# Substitutions in a nanobody designed against NusB

The target is the transcription antitermination protein NusB from unclassified Alphaproteobacteria.

Target sequence: MAGTMTQKKKMTGSKISRKSAARLAAVQAVYQMRANGQKAADVIGEYKIHRLGKPVDGYDMVSPDDDLFAGIVSGVEERSDALKEVIDASLSARNDAKTSHRLETLEQLLGSILLCGSFELLAHKEIDAPIVIADYLEVTHSFYEGGEPKLINGVLDRVKTSFRGS

Starting nanobody, numbered sequentially along the chain: QVQLQESGGGLVQAGGSLRLSCAASGRISVVLEMGWYRQAPGKERELVATIDILGDTNYADSVRGRFTIARDNAKNTVYLQMNSLNPEDTAVYYCNARALGPGETAASDYWGQGTQVTVSS

Predicted structure:
């Protein structure tokens, strides 16, 4: 087991659902995979074992939706090249000619949030896009105090518009 | 603009096979979905198969199990393997791509010129 995932801020805010907890956990898992090269199957298994009998990272005993968690983590691993293309296209549309951002040049945690959010917008069409985006904005707010939520919102909104047609 | 070039159509006997291909080129940032539609004389254009950038596919009921769609994202190319062809498959087959150009905020649909597939009895 290589490296340790570090959450810099305690998750704060309103009561969180099982699906919101799963999304937070998926972002953390994808961050770990990107930081140390672990495979999705190993990270998923490790996460499930570690969480038995414990509260989820400061939430009131809310267990993540395990199927959603595993689906996001494995889906991001399996489709990472396609997700990178979609994210890069959406980042480019936001930037002027002076700056150019790509997934691999973003801070690792921001990239992980975009990967998970974009995966769900593309793969989980049955889930209302505003619900998905709002949850990933909440995740972003738990780690960042600056303009990062605005970036996440802009990119995910463009992924939604480009892929779902609205 | 995005241009789509189909190839692989032709005449084939019933029970035979054909492989169609279609390459997207031009000002492309990402191709989100590609697919095949067909139109027989006197009929409306109908969906045959689609495949999105994630590899998820959708097939018309009339072709499920006989046709296979596949995609090469690096080449922005889609393929349609058509097996067990019957005369009802005779049509002009059109390639479709939904693509986002550089700097664009919304994707557009693009269409090829079509390729004739004729299945003789």
């Amino acid at each position: 087991m290589a490296g340790t995932m570090t959450q810099k801020k305690k998750m704060t805010g309103s009561k969180i659902s099982r699906k919101s907890a799963a999304r937070l956990a998926a972002v953390q898992a994808v961050y770990q995979m990107r930081a140390n090269g672990q495979k999705a199957a190993d990270v998923i298994g490790e996460y499930k074992i570690h969480r038995l009998g414990k509260p989820v990272d400061g939430y009131d005993m809310v267990s993540p939706d395990d199927d959603l968690f595993a689906g996001i983590v494995s889906g991001v691993e399996e489709r990472s090249d396609a997700l990178k293309e979609v994210i890069d296209a959406s980042l480019s549309a936001r930037n002027d000619a002076k700056t150019s951002h790509r997934l691999e040049t973003l801070e690792q945690l921001l990239g992980s949030i975009l990967l998970c959010g974009s995966f769900e917008l593309l793969a989980h069409k049955e889930i209302d896009a505003p619900i998905v985006i709002a949850d990933y904005l909440e995740v972003t707010h738990s780690f960042y105090e600056g303009g990062e939520p605005k970036l996440i919102n802009g990119v995910l909104d463009r992924v939604k518009t480009s892929f779902r047609g609205s | 603009q995005v241009q789509l070039q189909e190839s692989g159509g032709g005449l084939v006997q019933a029970g035979g096979s054909l492989r169609l291909s279609c390459a997207a080129s031009g000002r492309i940032s990402v191709v989100l979905e590609m697919g095949w539609y067909r139109q027989a004389p006197g009929k409306e254009r109908e969906l045959v198969a689609t495949i999105d950038i994630l590899g998820d596919t959708n097939y018309a009921d009339s072709v499920r199990g006989r046709f296979t769609i596949a995609r090469d994202n690096a080449k922005n190319t889609v393929y349609l393997q058509m097996n067990s062809l019957n005369p009802e498959d005779t049509a002009v087959y059109y390639c479709n791509a939904r693509a986002l150009g550089p700097g664009e905020t919304a994707a557009s649909d693009y269409w090829g010129q079509g390729t004739q597939v004729t299945v003789s009895s």

All structures and binding outcomes described here come from a predictive model, not from measurement.

## 1. I53R

I53R, in CDR2, ranks far below the starting design, our initial template. The isoleucine rests against target A82 and V86, and with arginine the model cannot place the binder reliably. A long, charged side chain probably suits this nonpolar patch poorly.

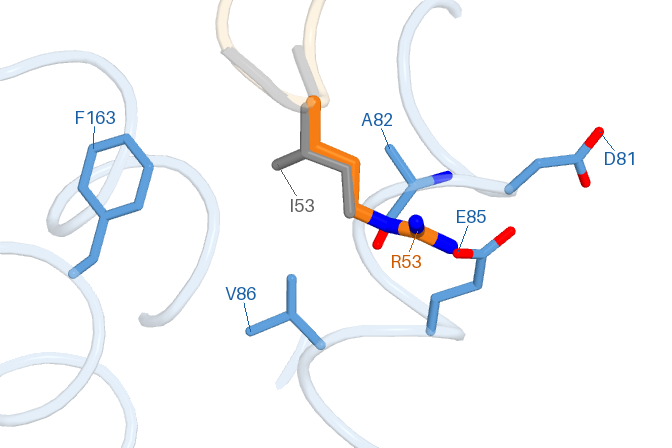
I53R laid onto the template's pose near target A82, E85 and V86, with the old side chain gray, the new one orange and target residues blue. Each close-up shows one of several predicted models, with close polar atoms joined by dashes; the discussion ignores those that don't recur across predictions.

## 2. V30N, R98F, T105Q

This mutant scores far below the template. Binder V30 touches target A89, binder R98 hydrogen-bonds to the backbone of target F163, and binder T105 grazes target R158, T161 and S162. No dependable pose emerges, and this result alone cannot separate the three substitutions.

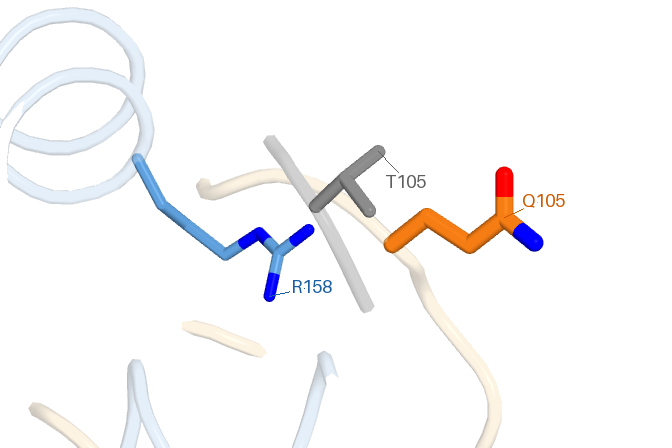
T105Q overlaid on the template's pose beside target R158.

## 3. R98F

On its own, R98F makes a much poorer predicted binder, again without a trustworthy pose. Phenylalanine's side chain cannot donate the hydrogen bond that this CDR3 arginine gives to the backbone of target F163, a likely cause. This substitution could account for the previous result by itself.

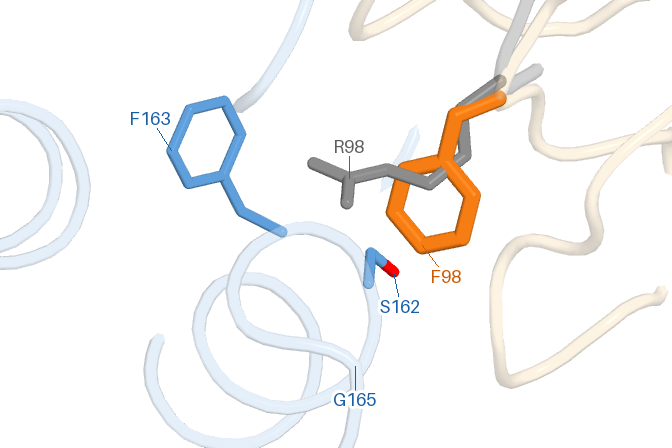
R98F with target S162, F163 and G165.

## 4. D52F, D56Q

The pair comes out far behind in the prediction, and its placement is uncertain. In the template's CDR2, D52 lies against target F163 and D56 forms a salt bridge with target R79. Phenylalanine may crowd the former site, while neutral glutamine gives up the charge pairing at the latter.

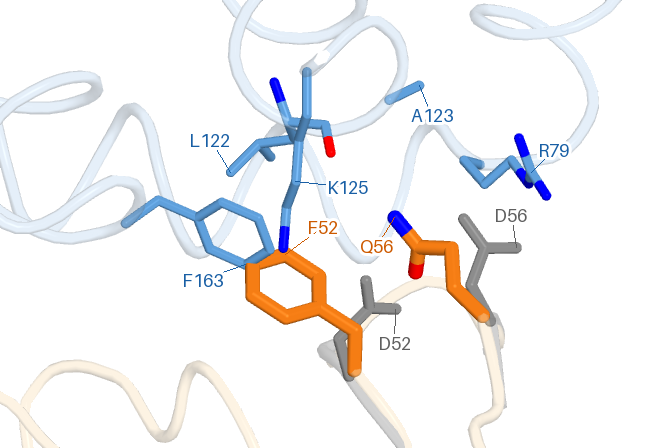
D52F and D56Q laid onto the template's pose, with target R79, K125 and F163.

## 5. D52T, T105R

This mutant ranks higher and becomes the template. Binder T52 keeps the contact with target F163 without aspartate's charge. In CDR3, R105 replaces a glancing contact with a salt bridge to target D157, though it also lies against the like-charged target R158. Binder L32 now reaches target V86, and binder L100 reaches target A89. Either substitution could supply the gain.

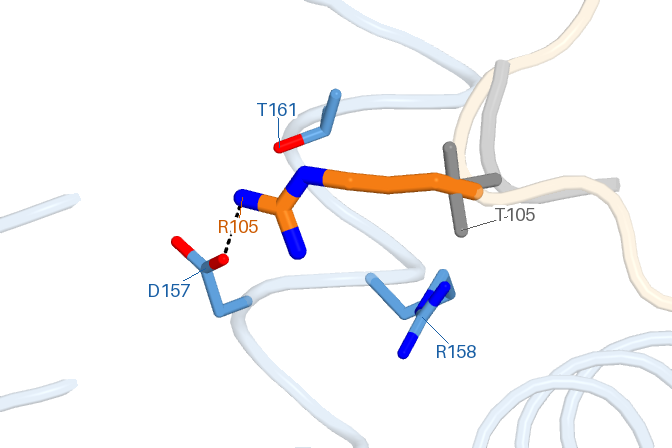
T105R with target D157, R158 and T161.

## 6. L100F

L100F is much less likely to bind, by the model. The leucine in CDR3 touches target A89; phenylalanine keeps that contact and adds target S162. The contacts do not explain the drop, though the rigid ring may fit less well.

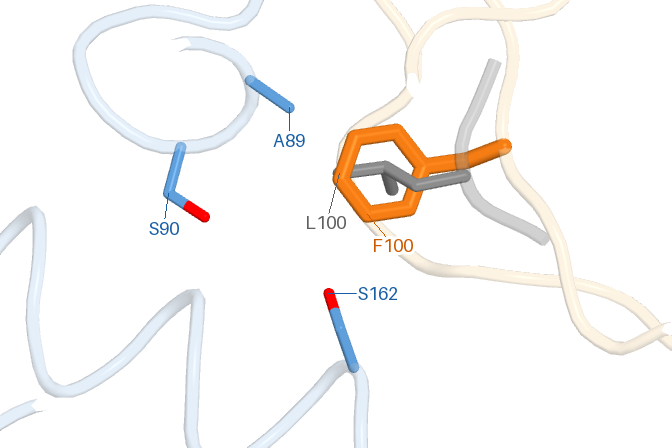
L100F with target A89, S90 and S162.

## 7. L32W, L54Q, D56Y

Together these score far below the template and yield no reliable pose. Binder L32 lies against target V86, S162 and F163, where tryptophan may be too large. Binder L54 nestles among target R79, L83, L122 and A123, a mostly nonpolar site that may disfavor glutamine. Tyrosine also removes binder D56's charge opposite target R79. Any of these could be responsible.

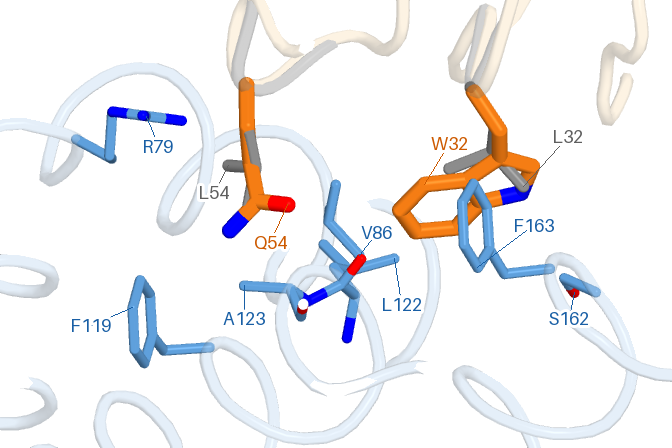
L32W and L54Q overlaid on the template's pose, with target V86, L122, A123 and F163.

## 8. A107G

A107G comes out ahead in the prediction and is carried forward. The alanine sits against target S162, whereas glycine only brushes target T161 and S162. Less contact is not always a loss: removing the methyl group may let CDR3 adopt a more favorable backbone shape.

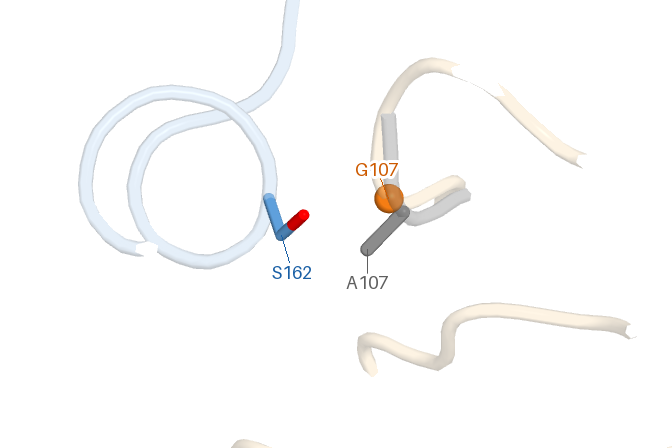
A107G beside target S162.

## 9. D56Y

Alone, D56Y ranks far lower than the template. Tyrosine lies against target R79 and A123, but the salt bridge is gone, as is binder L100's contact with target A89. The ring apparently cannot replace a negative charge here, consistent with mutants 4 and 7.

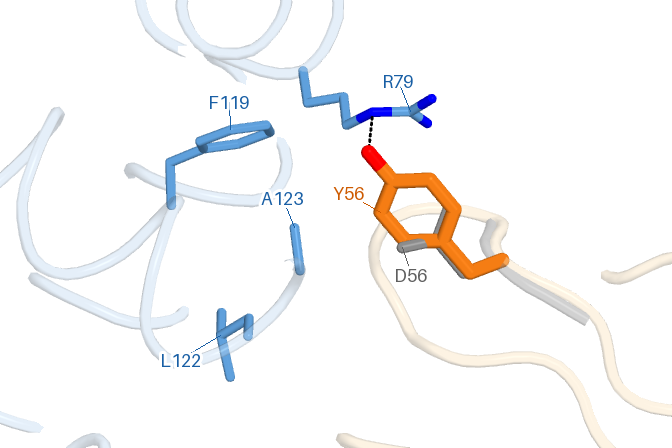
D56Y with target R79, F119, L122 and A123.

## 10. G107E

G107E is a far poorer predicted binder. Glutamate forms a salt bridge with target R158, and binder I53 and R98 gain contacts. However, binder V30 and L32 both lose target V86, and L32 also loses target S162. The new charge pair seems to come at the expense of CDR1's nonpolar fit.

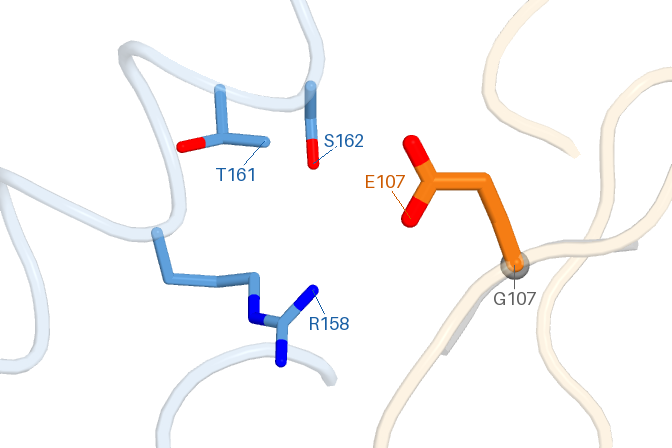
G107E near target R158, T161 and S162, with the old binder laid onto the new pose.

## 11. L32N, E33D

This CDR1 mutant falls far behind in the prediction, with no convincing pose. Asparagine puts a polar group where leucine meets target V86 and F163. Binder E33 touches target F163 and forms a salt bridge with target K125, which the shorter aspartate may struggle to reach. The two effects cannot be separated.

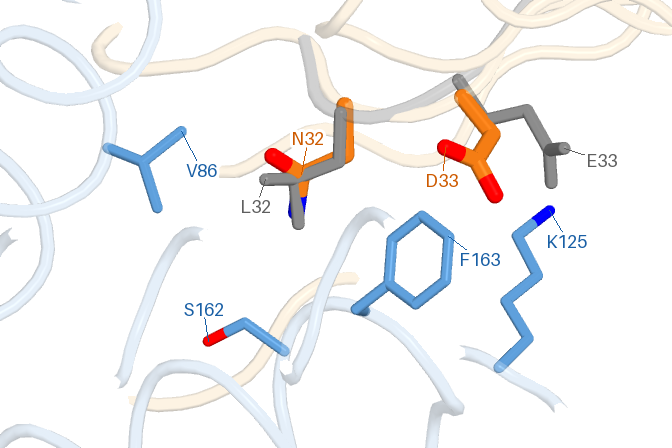
L32N and E33D laid onto the template's pose, with target V86, K125 and F163.

## 12. S29F, R105S, G107A

The model rates this mutant much less likely to bind and cannot position it confidently. Binder S29, which only skims target A89, becomes bulky. Binder R105 now hydrogen-bonds to target R158 through backbone, so serine need not break that bond directly. G107A undoes an earlier gain, but its share of this loss is unknown.

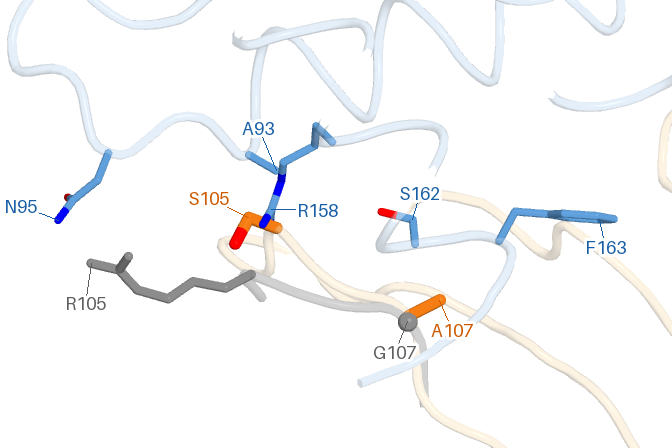
R105S and G107A overlaid on the template's pose, with target R158, S162 and F163.

## 13. E104R

E104R scores above the template and replaces it. Glutamate hardly meets target A93 and R158, while arginine settles against A93. Binder L100 shifts from target A89 to R158 and S162, and binder G101 gains a backbone hydrogen bond with target R158, although binder R98 lies less closely against target F163. Arginine forms no salt bridge, so the benefit may come from reseating CDR3.

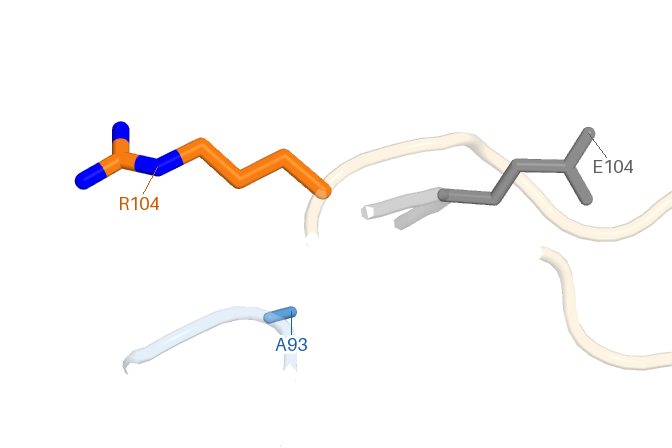
E104R beside target A93, with the old binder laid onto the new pose.

## 14. L54W

L54W ranks far lower, and the model settles on no credible pose. The leucine is surrounded by target R79, L83, F119, L122 and A123. Tryptophan is also hydrophobic, so its size and shape are the likelier problem.

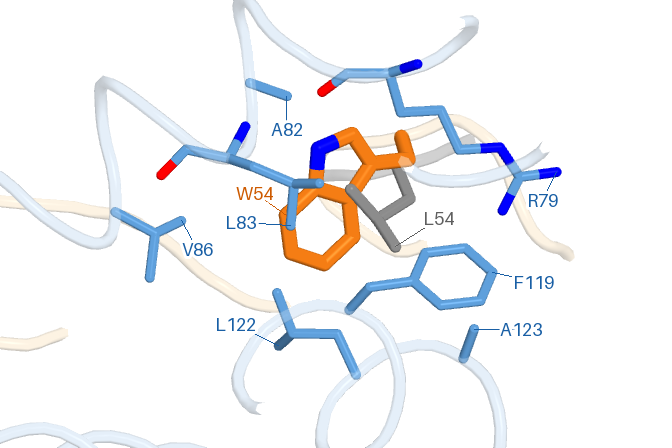
L54W laid onto the template's pose among target R79, L83, F119, L122 and A123.

## 15. L32F, G101L, A106T

This mutant is a better predicted binder and is kept. Binder F32 retains target V86, S162 and F163 and extends to target L122, plausibly filling the site more fully. Binder T106 reaches target T161, where alanine made no stable contact. Position 101 loses its backbone hydrogen bond with target R158, as does binder G103, and binder L100 returns to target A89. No single substitution can be credited.

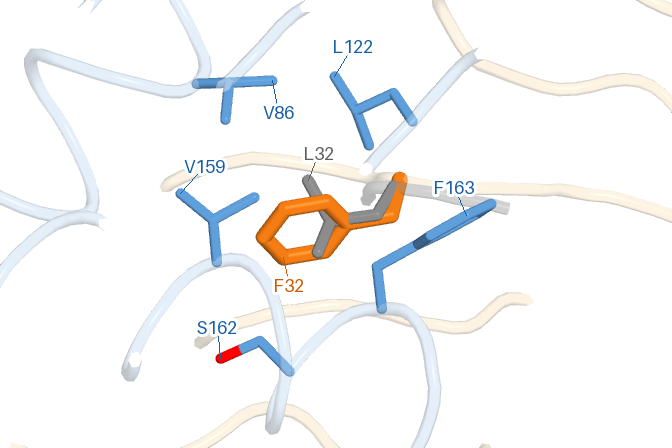
L32F with target V86, L122, V159, S162 and F163.

## What NusB wants from a binder

Mutant 15 is the best design overall, ranking far above the start with a confidently modelled interface. It carries L32F, D52T, G101L, E104R, T105R, A106T and A107G.

Final sequence: QVQLQESGGGLVQAGGSLRLSCAASGRISVVFEMGWYRQAPGKERELVATITILGDTNYADSVRGRFTIARDNAKNTVYLQMNSLNPEDTAVYYCNARALLPGRRTGSDYWGQGTQVTVSS

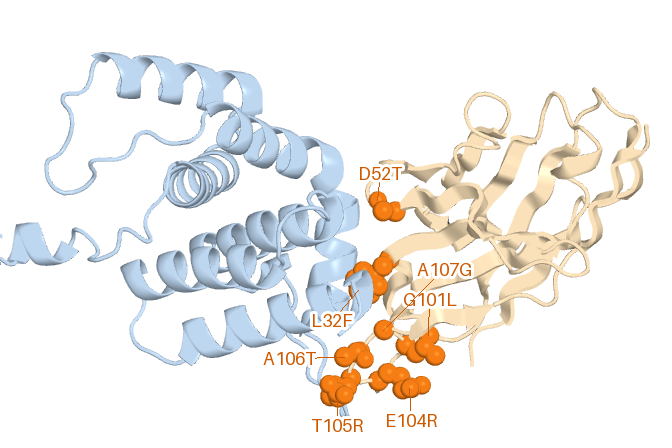
The final complex, with the target pale blue, the binder pale orange and side chains that differ from the start as orange spheres.

The predictions favor nonpolar side chains of the right size against the target's helices: binder I53 at target A82 and V86, binder L54 among target L83, F119, L122 and A123, and binder L100 at target A89. Binder F32 and T52, both beside target F163, also fit, though each arrived with other substitutions.

Around this core, the model prefers binder D56 paired with target R79 and binder R98 bonded to the backbone of target F163. Binder E33 pairs with target K125, but was never changed alone. In CDR3, arginine at 104 and glycine at 107 each improve the prediction. Arginine at 105 is also retained; in the final pose, both arginines hydrogen-bond to target R158 through backbone.

The predictions argue against arginine at binder position 53, glutamate at 107, and aromatic replacements at 54, 56, 98 and 100. A new contact, even a salt bridge, may not repay disturbing the fit already there.